Interviewer: The target is a DUF6082 family protein from Streptomyces.

Target sequence: MSANPDLAKLWTPEDMDVEEYRQLLNANQLICTLSLRDRLGLVRDGQLPFFASVVMNSDVCRRYWARFGELRAQEAEGDERAEHFTDALNRAAHAHSHEPSDAA

Starting minibinder sequence: MSIRERIEEFLEEVLAALAEDAKTMPPMEVLTRAMESVAEFLEELRPELSEEELESAFEYIDREVTREFNRLLREKAR

Here is the predicted structure of the unmutated complex.
């Protein structure tokens, strides 16, 4: 199973609104940037959950993660640092969906 | 060769690869490959930099890659 071909399949411009596609590309870029900061050790211990929470405050990033998060987690299999990163984003997405602010 | 010169040389190389990859790859894959190259370069450079210098190099490279990626997206939209 190749991670690169699976990521390419996530991208389908013919069945997606151009504006939504641009938004998802922006979210992908932000998440890739955070992932790189984490990989480089530029995210201090304990701060990853905070940054993941900031990311998931964005509706666009939540929609990105709902669509692509499982595939990113599958791509991360066997890479402990990448698994740690995707786990943090999964936890932040889950925590946001249980926030009461939307209920008000 | 100075660290600054190494960063600029790498940046030229990654931007050229980004533009070439954009001819045949979907945009999300192009960005992912570029960021993997950036990670590898910065991991090699890390022992020679303070944390502040590493963060500055990362932010600079990320900004330049982002600018070129967005330029290429505009070209494909034509």
């Amino acid at each position: 199973m190749s991670a690169n071909p699976d990521l390419a399949k996530l991208w389908t411009p013919e069945d997606m609104d151009v504006e939504e596609y641009r938004q998802l590309l922006n979210a992908n870029q932000l998440i890739c940037t955070l992932s790189l900061r984490d990989r480089l050790g530029l995210v201090r211990d304990g701060q990853l959950p905070f940054f993941a929470s900031v990311v998931m405050n964005s509706d666009v990033c939540r929609r990105y993660w709902a669509r692509f998060g499982e595939l990113r987690a599958q791509e991360a299999e066997g890479d402990e640092r990448a698994e740690h990163f995707t786990d943090a984003l999964n936890r932040a997405a889950h925590a946001h969906s249980h926030e009461p602010s939307d209920a008000a | 060769m100075s660290i600054r010169e190494r960063i600029e040389e790498f940046l030229e190389e990654v931007l050229a690869a980004l533009a070439e990859d954009a001819k045949t790859m979907p945009p999300m894959e192009v960005l992912t490959r570029a960021m993997e190259s950036v990670a590898e370069f910065l991991e090699e450079l890390r022992p020679e930099l303070s944390e502040e210098e590493l963060e500055s190099a990362f932010e600079y490279i990320d900004r330049e890659v982002t600018r070129e990626f967005n330029r290429l997206l505009r070209e494909k939209a034509r």

Designer: Every structure and binding outcome we discuss is computed rather than measured.

Interviewer: What does L31H, in the binder's second helix, do?

Designer: Predicted affinity increases, and this mutant becomes the running best. The leucine rests against target Q29, while the histidine also reaches target C32, and binder F69 now meets Q29 too. A flat, partly polar ring may suit this fairly polar stretch of target helix better than leucine does.

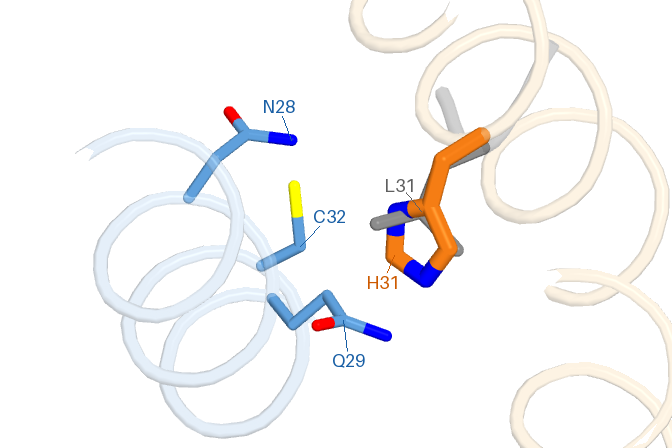
L31H beside target N28, Q29 and C32, with the old side chain gray, the new one orange and target residues blue. In every panel, a dashed line is a polar contact in that particular model; the text counts only contacts that most of the models share.

Interviewer: With H31 in place, what about E40W on the same helix?

Designer: Predicted affinity is essentially unchanged, so the mutation is left out. The glutamate only grazes target R39, and the tryptophan finds no steady partner to bury its ring against. Binder E43 loses its salt bridge to target R39 at no evident cost.

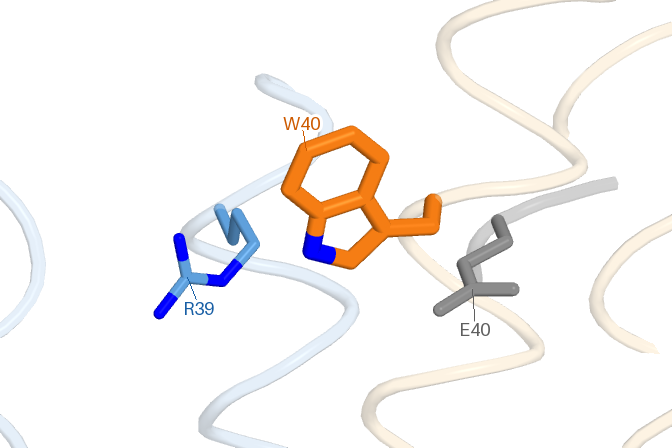
E40W with target R39.

Interviewer: And M35N, also in the second helix?

Designer: It is predicted to bind more weakly than the running best. Both side chains touch target L36, but a short polar amide is probably a poorer partner for leucine than methionine is. Elsewhere, binder H31 gains a hydrogen bond to target N28, and binder T66 replaces F69 against target Q29, without making up the difference.

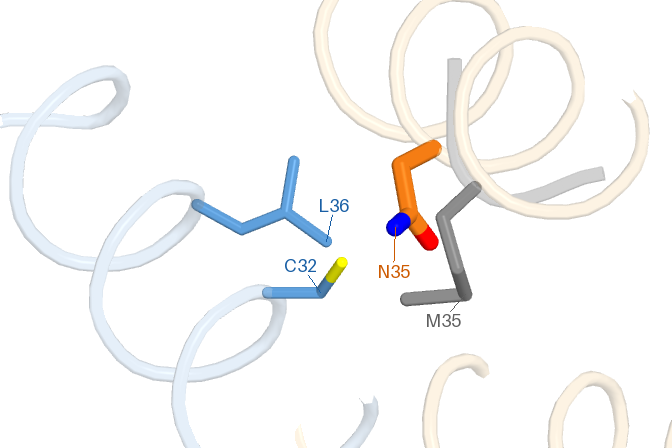
M35N with target C32 and L36.

Interviewer: What happens with R46D in the second helix plus F69L in the third?

Designer: Predicted affinity decreases sharply. The arginine hydrogen-bonds to the backbone of target R39 and L40 and lies against L40, which the short aspartate hardly reaches. At binder position 69, the leucine contacts target L25 in place of Q29. Losing the backbone bonds is a plausible cause, but this mutant cannot separate the two mutations.

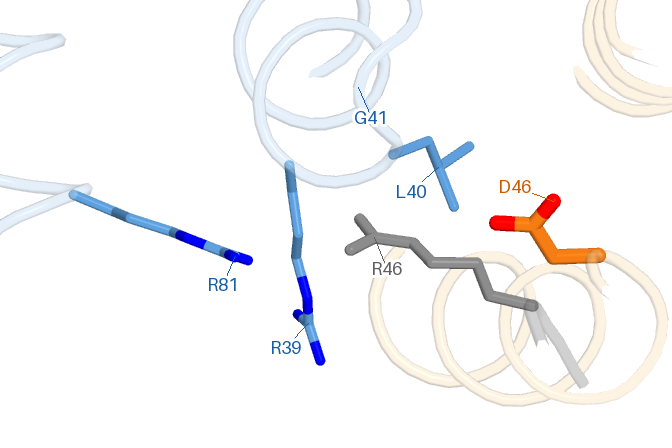
R46D with target R39, L40, G41 and R81.

Interviewer: How does P27M fare, at the start of the second helix?

Designer: It performs about like the running best in silico, so the proline stays. Proline touches target W11 and L25, whereas methionine keeps only L25. That suggests this particular W11 contact is dispensable.

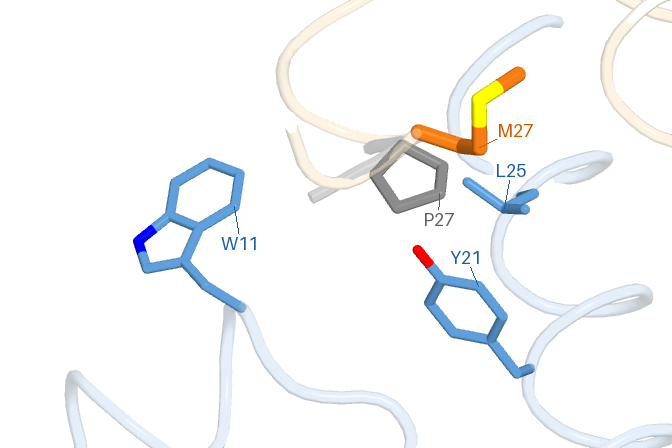
P27M with target W11, Y21 and L25.

Interviewer: Back at binder position 40, what does E40Q do?

Designer: It makes no appreciable difference to predicted affinity and is not kept. Glutamine removes the negative charge and the glancing contact with target R39. Together with the tryptophan mutant, this suggests the position contributes little.

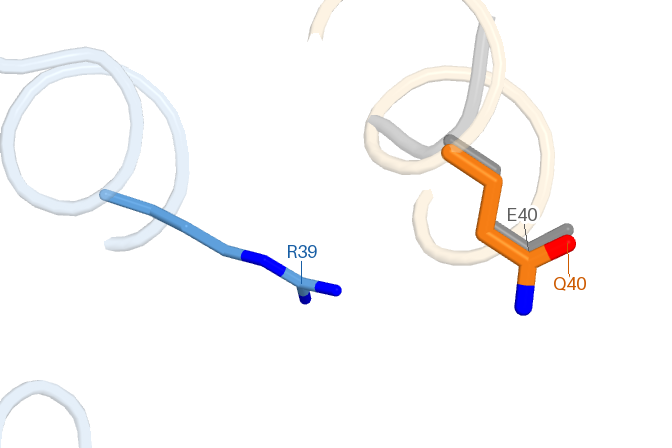
E40Q with target R39.

Interviewer: And Y60Q, in the third helix?

Designer: Predicted binding holds level, and the running best stands. Neither tyrosine nor glutamine has a steady target contact here. Binder M28 picks up a contact with target Y21, with no apparent benefit.

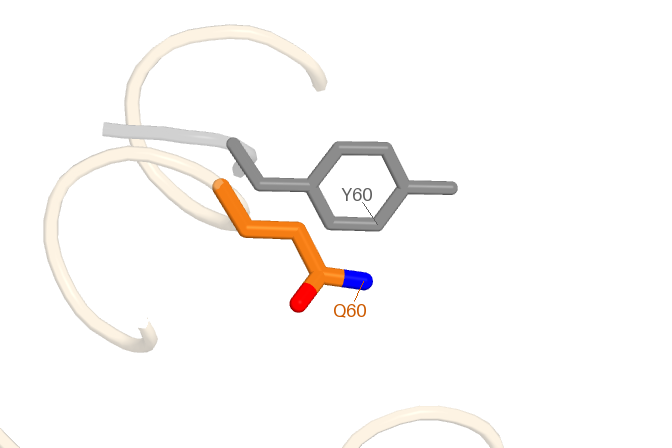
Y60Q, with no target residue close enough to be drawn.

Interviewer: What about T32N, next to the binder's H31?

Designer: This mutant is predicted to bind more tightly and becomes the running best. The threonine only brushes target N28 and C32, while the asparagine hydrogen-bonds to N28. Amides can both donate and accept hydrogen bonds, and the extra reach probably allows the pairing. Binder E36 also gains a salt bridge to target R39, and binder P26 meets target T12, although binder P27 leaves target W11.

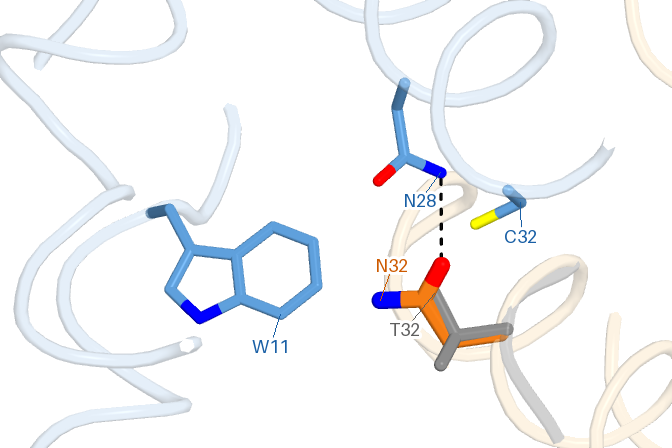
T32N with target W11, N28 and C32.

Interviewer: Building on H31 and N32, what does L42V do in the binder's second helix?

Designer: It underperforms in silico. Valine still touches target L40, but it is shorter than leucine and less favorable in a helix, so the fit may be poorer. Other losses include the salt bridge from binder E43 to target R39 and a backbone hydrogen bond between binder M28 and target Y21.

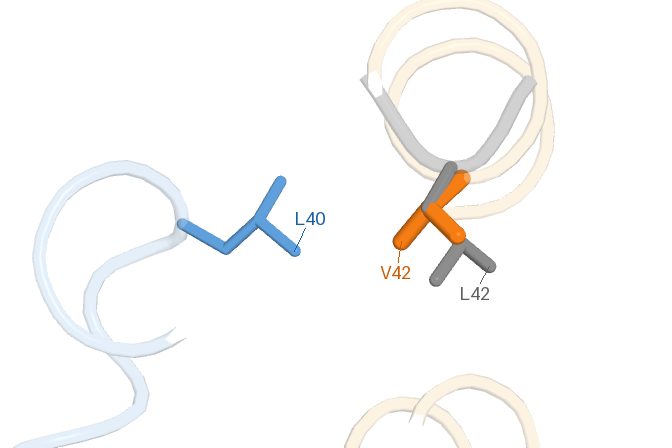
Binder L42V with target L40.

Interviewer: What comes of L54D and N70V together, in the third helix?

Designer: The mutant is predicted to bind far more weakly. It cannot be placed reliably on the target, so its contacts are unknown. Beforehand, binder L54 sits against target L42, and binder N70 just skims target Q29. A charge in that hydrophobic leucine contact is the likelier culprit, though neither mutation appears alone.

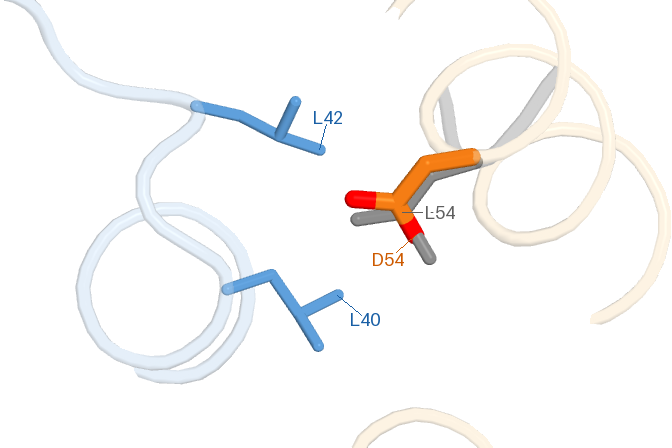
L54D with target L40 and L42, the mutant overlaid on the earlier design's pose.

Interviewer: And S37D with E43L, both in the second helix?

Designer: The pair outperforms the running best in silico, and both are carried forward. At binder position 43, a salt bridge to target R39 gives way to hydrophobic contact with target L40. Position 37 has no steady target contact before or after. Covering a leucine may be worth more than an exposed charge pair, but the aspartate could contribute indirectly, so the credit belongs to the pair.

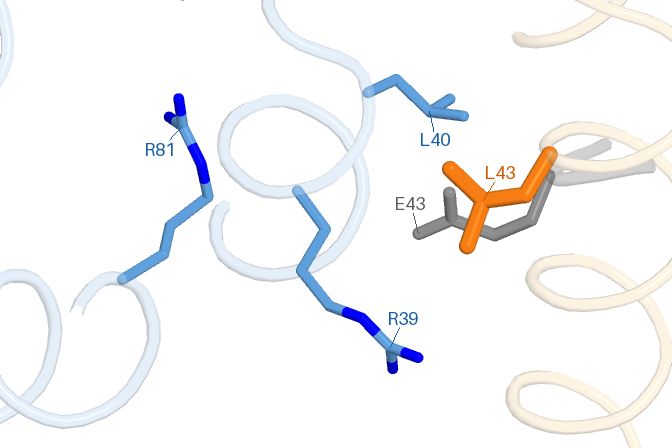
E43L with target R39, L40 and R81.

Interviewer: E51R reverses a charge in the third helix. What follows?

Designer: Predicted affinity stays about the same, and the glutamate remains. Both side chains lie against target L42, and arginine adds a hydrogen bond to its backbone, while binder P26 loses touch with target W11. An added hydrogen bond need not bring a net gain.

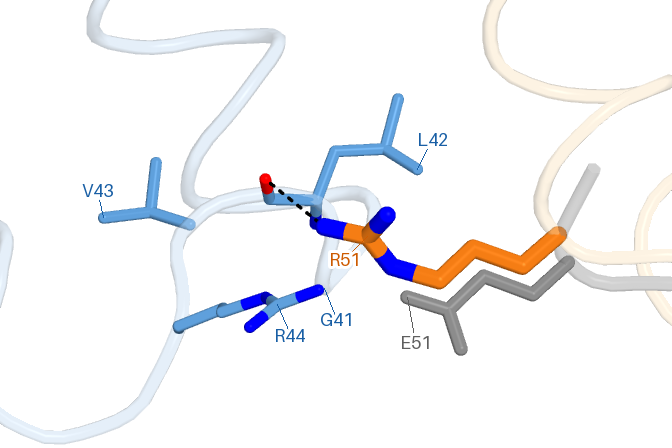
E51R with target G41, L42, V43 and R44.

Interviewer: Returning to binder position 27, what about P27N?

Designer: Predicted affinity decreases. Asparagine touches target W11, Y21 and L25 just as proline does, though neighboring binder P26 loses W11. Since methionine is tolerated here in an earlier design, the trouble may be a polar amide on a hydrophobic patch more than the loss of proline's ring.

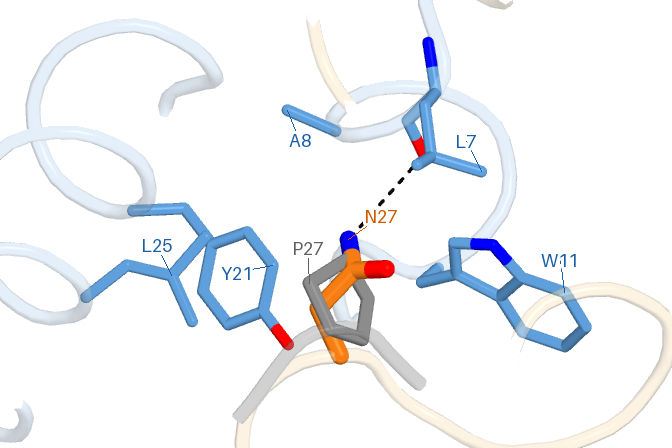
P27N with target L7, A8, W11, Y21 and L25.

Interviewer: How do N32V and L42R behave together in the binder's second helix?

Designer: They underperform by a wide margin in silico, and no dependable bound arrangement emerges. Valine's side chain cannot reproduce the asparagine's hydrogen bond to target N28, and arginine brings a charge where leucine meets target L40. Either or both could be responsible.

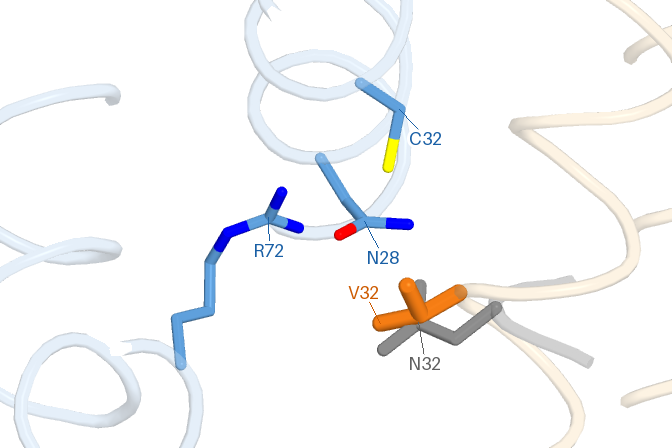
N32V with target N28, C32 and R72.

Interviewer: What does A77I do, near the end of the third helix?

Designer: The mutant roughly ties with the running best in silico and is not adopted. Alanine has no steady partner, while the larger isoleucine reaches target W11. The contacts do not explain why that brings no gain.

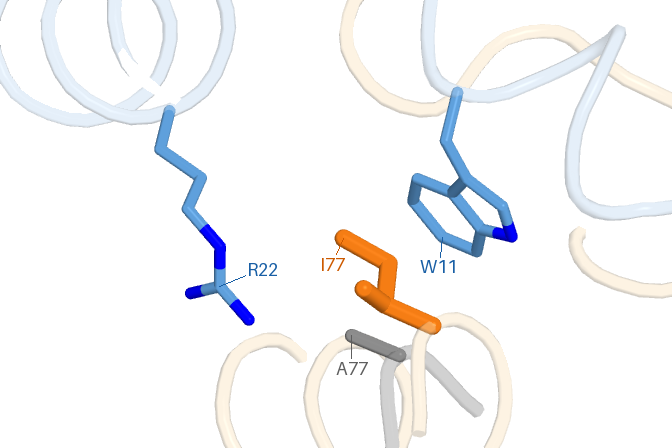
A77I with target W11 and R22.

Interviewer: And L43M combined with N70E?

Designer: That combination is predicted to bind more weakly. Methionine keeps the leucine's contact with target L40, and glutamate, like asparagine, scarcely meets target Q29. Binder P26 loses target W11, but that also happens with E51R at no net cost. The contacts give no clear cause, and neither mutation can be singled out.

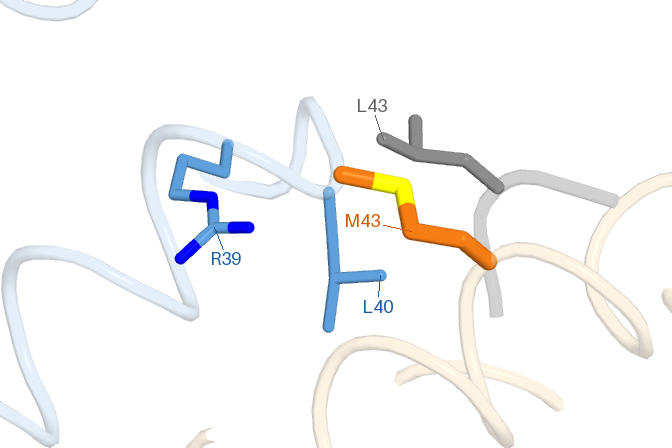
L43M with target R39 and L40.

Interviewer: What about F69K, in the third helix?

Designer: Predicted affinity decreases relative to the running best. Phenylalanine rests against target Q29, whereas lysine hydrogen-bonds to it, as binder T66 now does too. Meanwhile, packing is lost between binder H31 and target C32, and between binder D62 and target T33. The ring may support a close fit that polar bonds cannot replace.

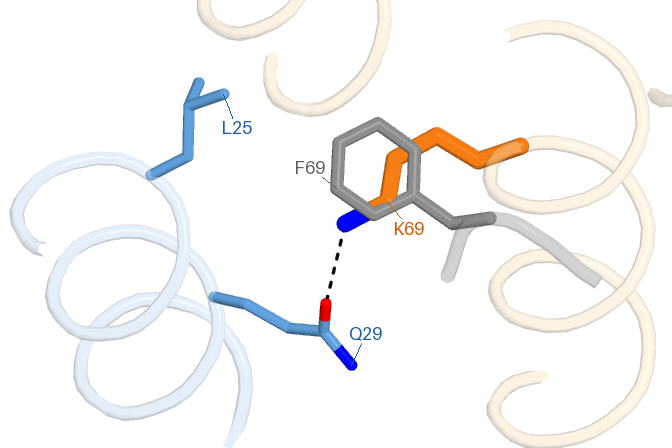
F69K with target L25 and Q29.

Interviewer: And K23W, in the first helix?

Designer: There is no real change in predicted binding, so the lysine stays. It makes no steady target contact, while tryptophan reaches target L7. That spot may be too peripheral to matter.

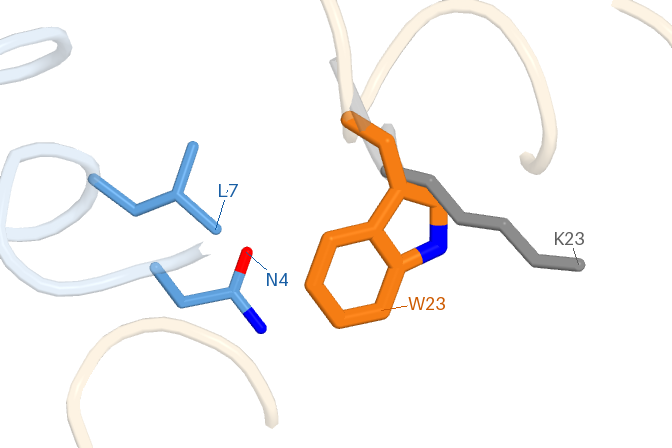
K23W with target N4 and L7.

Interviewer: Which design is best overall?

Designer: The one carrying L31H, T32N, S37D and E43L. It is predicted to bind far more tightly than the starting design, and its interface is modelled with confidence.

Final sequence: MSIRERIEEFLEEVLAALAEDAKTMPPMEVHNRAMEDVAEFLLELRPELSEEELESAFEYIDREVTREFNRLLREKAR

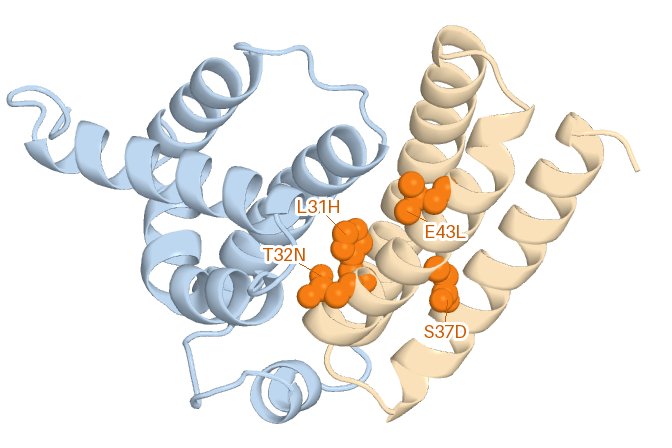
The whole final complex, with the target pale blue, the binder pale orange and side chains that differ from the start as orange spheres.

Interviewer: So what does this target want from a binder?

Designer: Around target N28, Q29 and C32, the predictions favor rings and a well-placed amide: histidine at binder position 31, asparagine at 32 and phenylalanine at 69.

Around target L36, L40 and L42, they favor hydrophobic cover from binder M35, L42 and probably L43 and L54, with binder R46 reaching the target backbone. The evidence for those last three comes only from paired mutations. At target W11, Y21 and L25, they favor a nonpolar residue at binder position 27.

Other modelled contacts are never varied, so their importance is inferred from structure alone. Binder M28, V38, F58 and L73 add hydrophobic contact, D62 hydrogen-bonds to target T33, and binder E36, E55 and E59 pair with the target's arginines at 37 and 39.

The predictions disfavor polar or charged residues facing the hydrophobic patches, shortening binder L42 to valine, and trading binder F69 for lysine. The mutations at binder positions 23, 40, 51, 60 and 77 leave predicted affinity about where it is, even when they add a contact.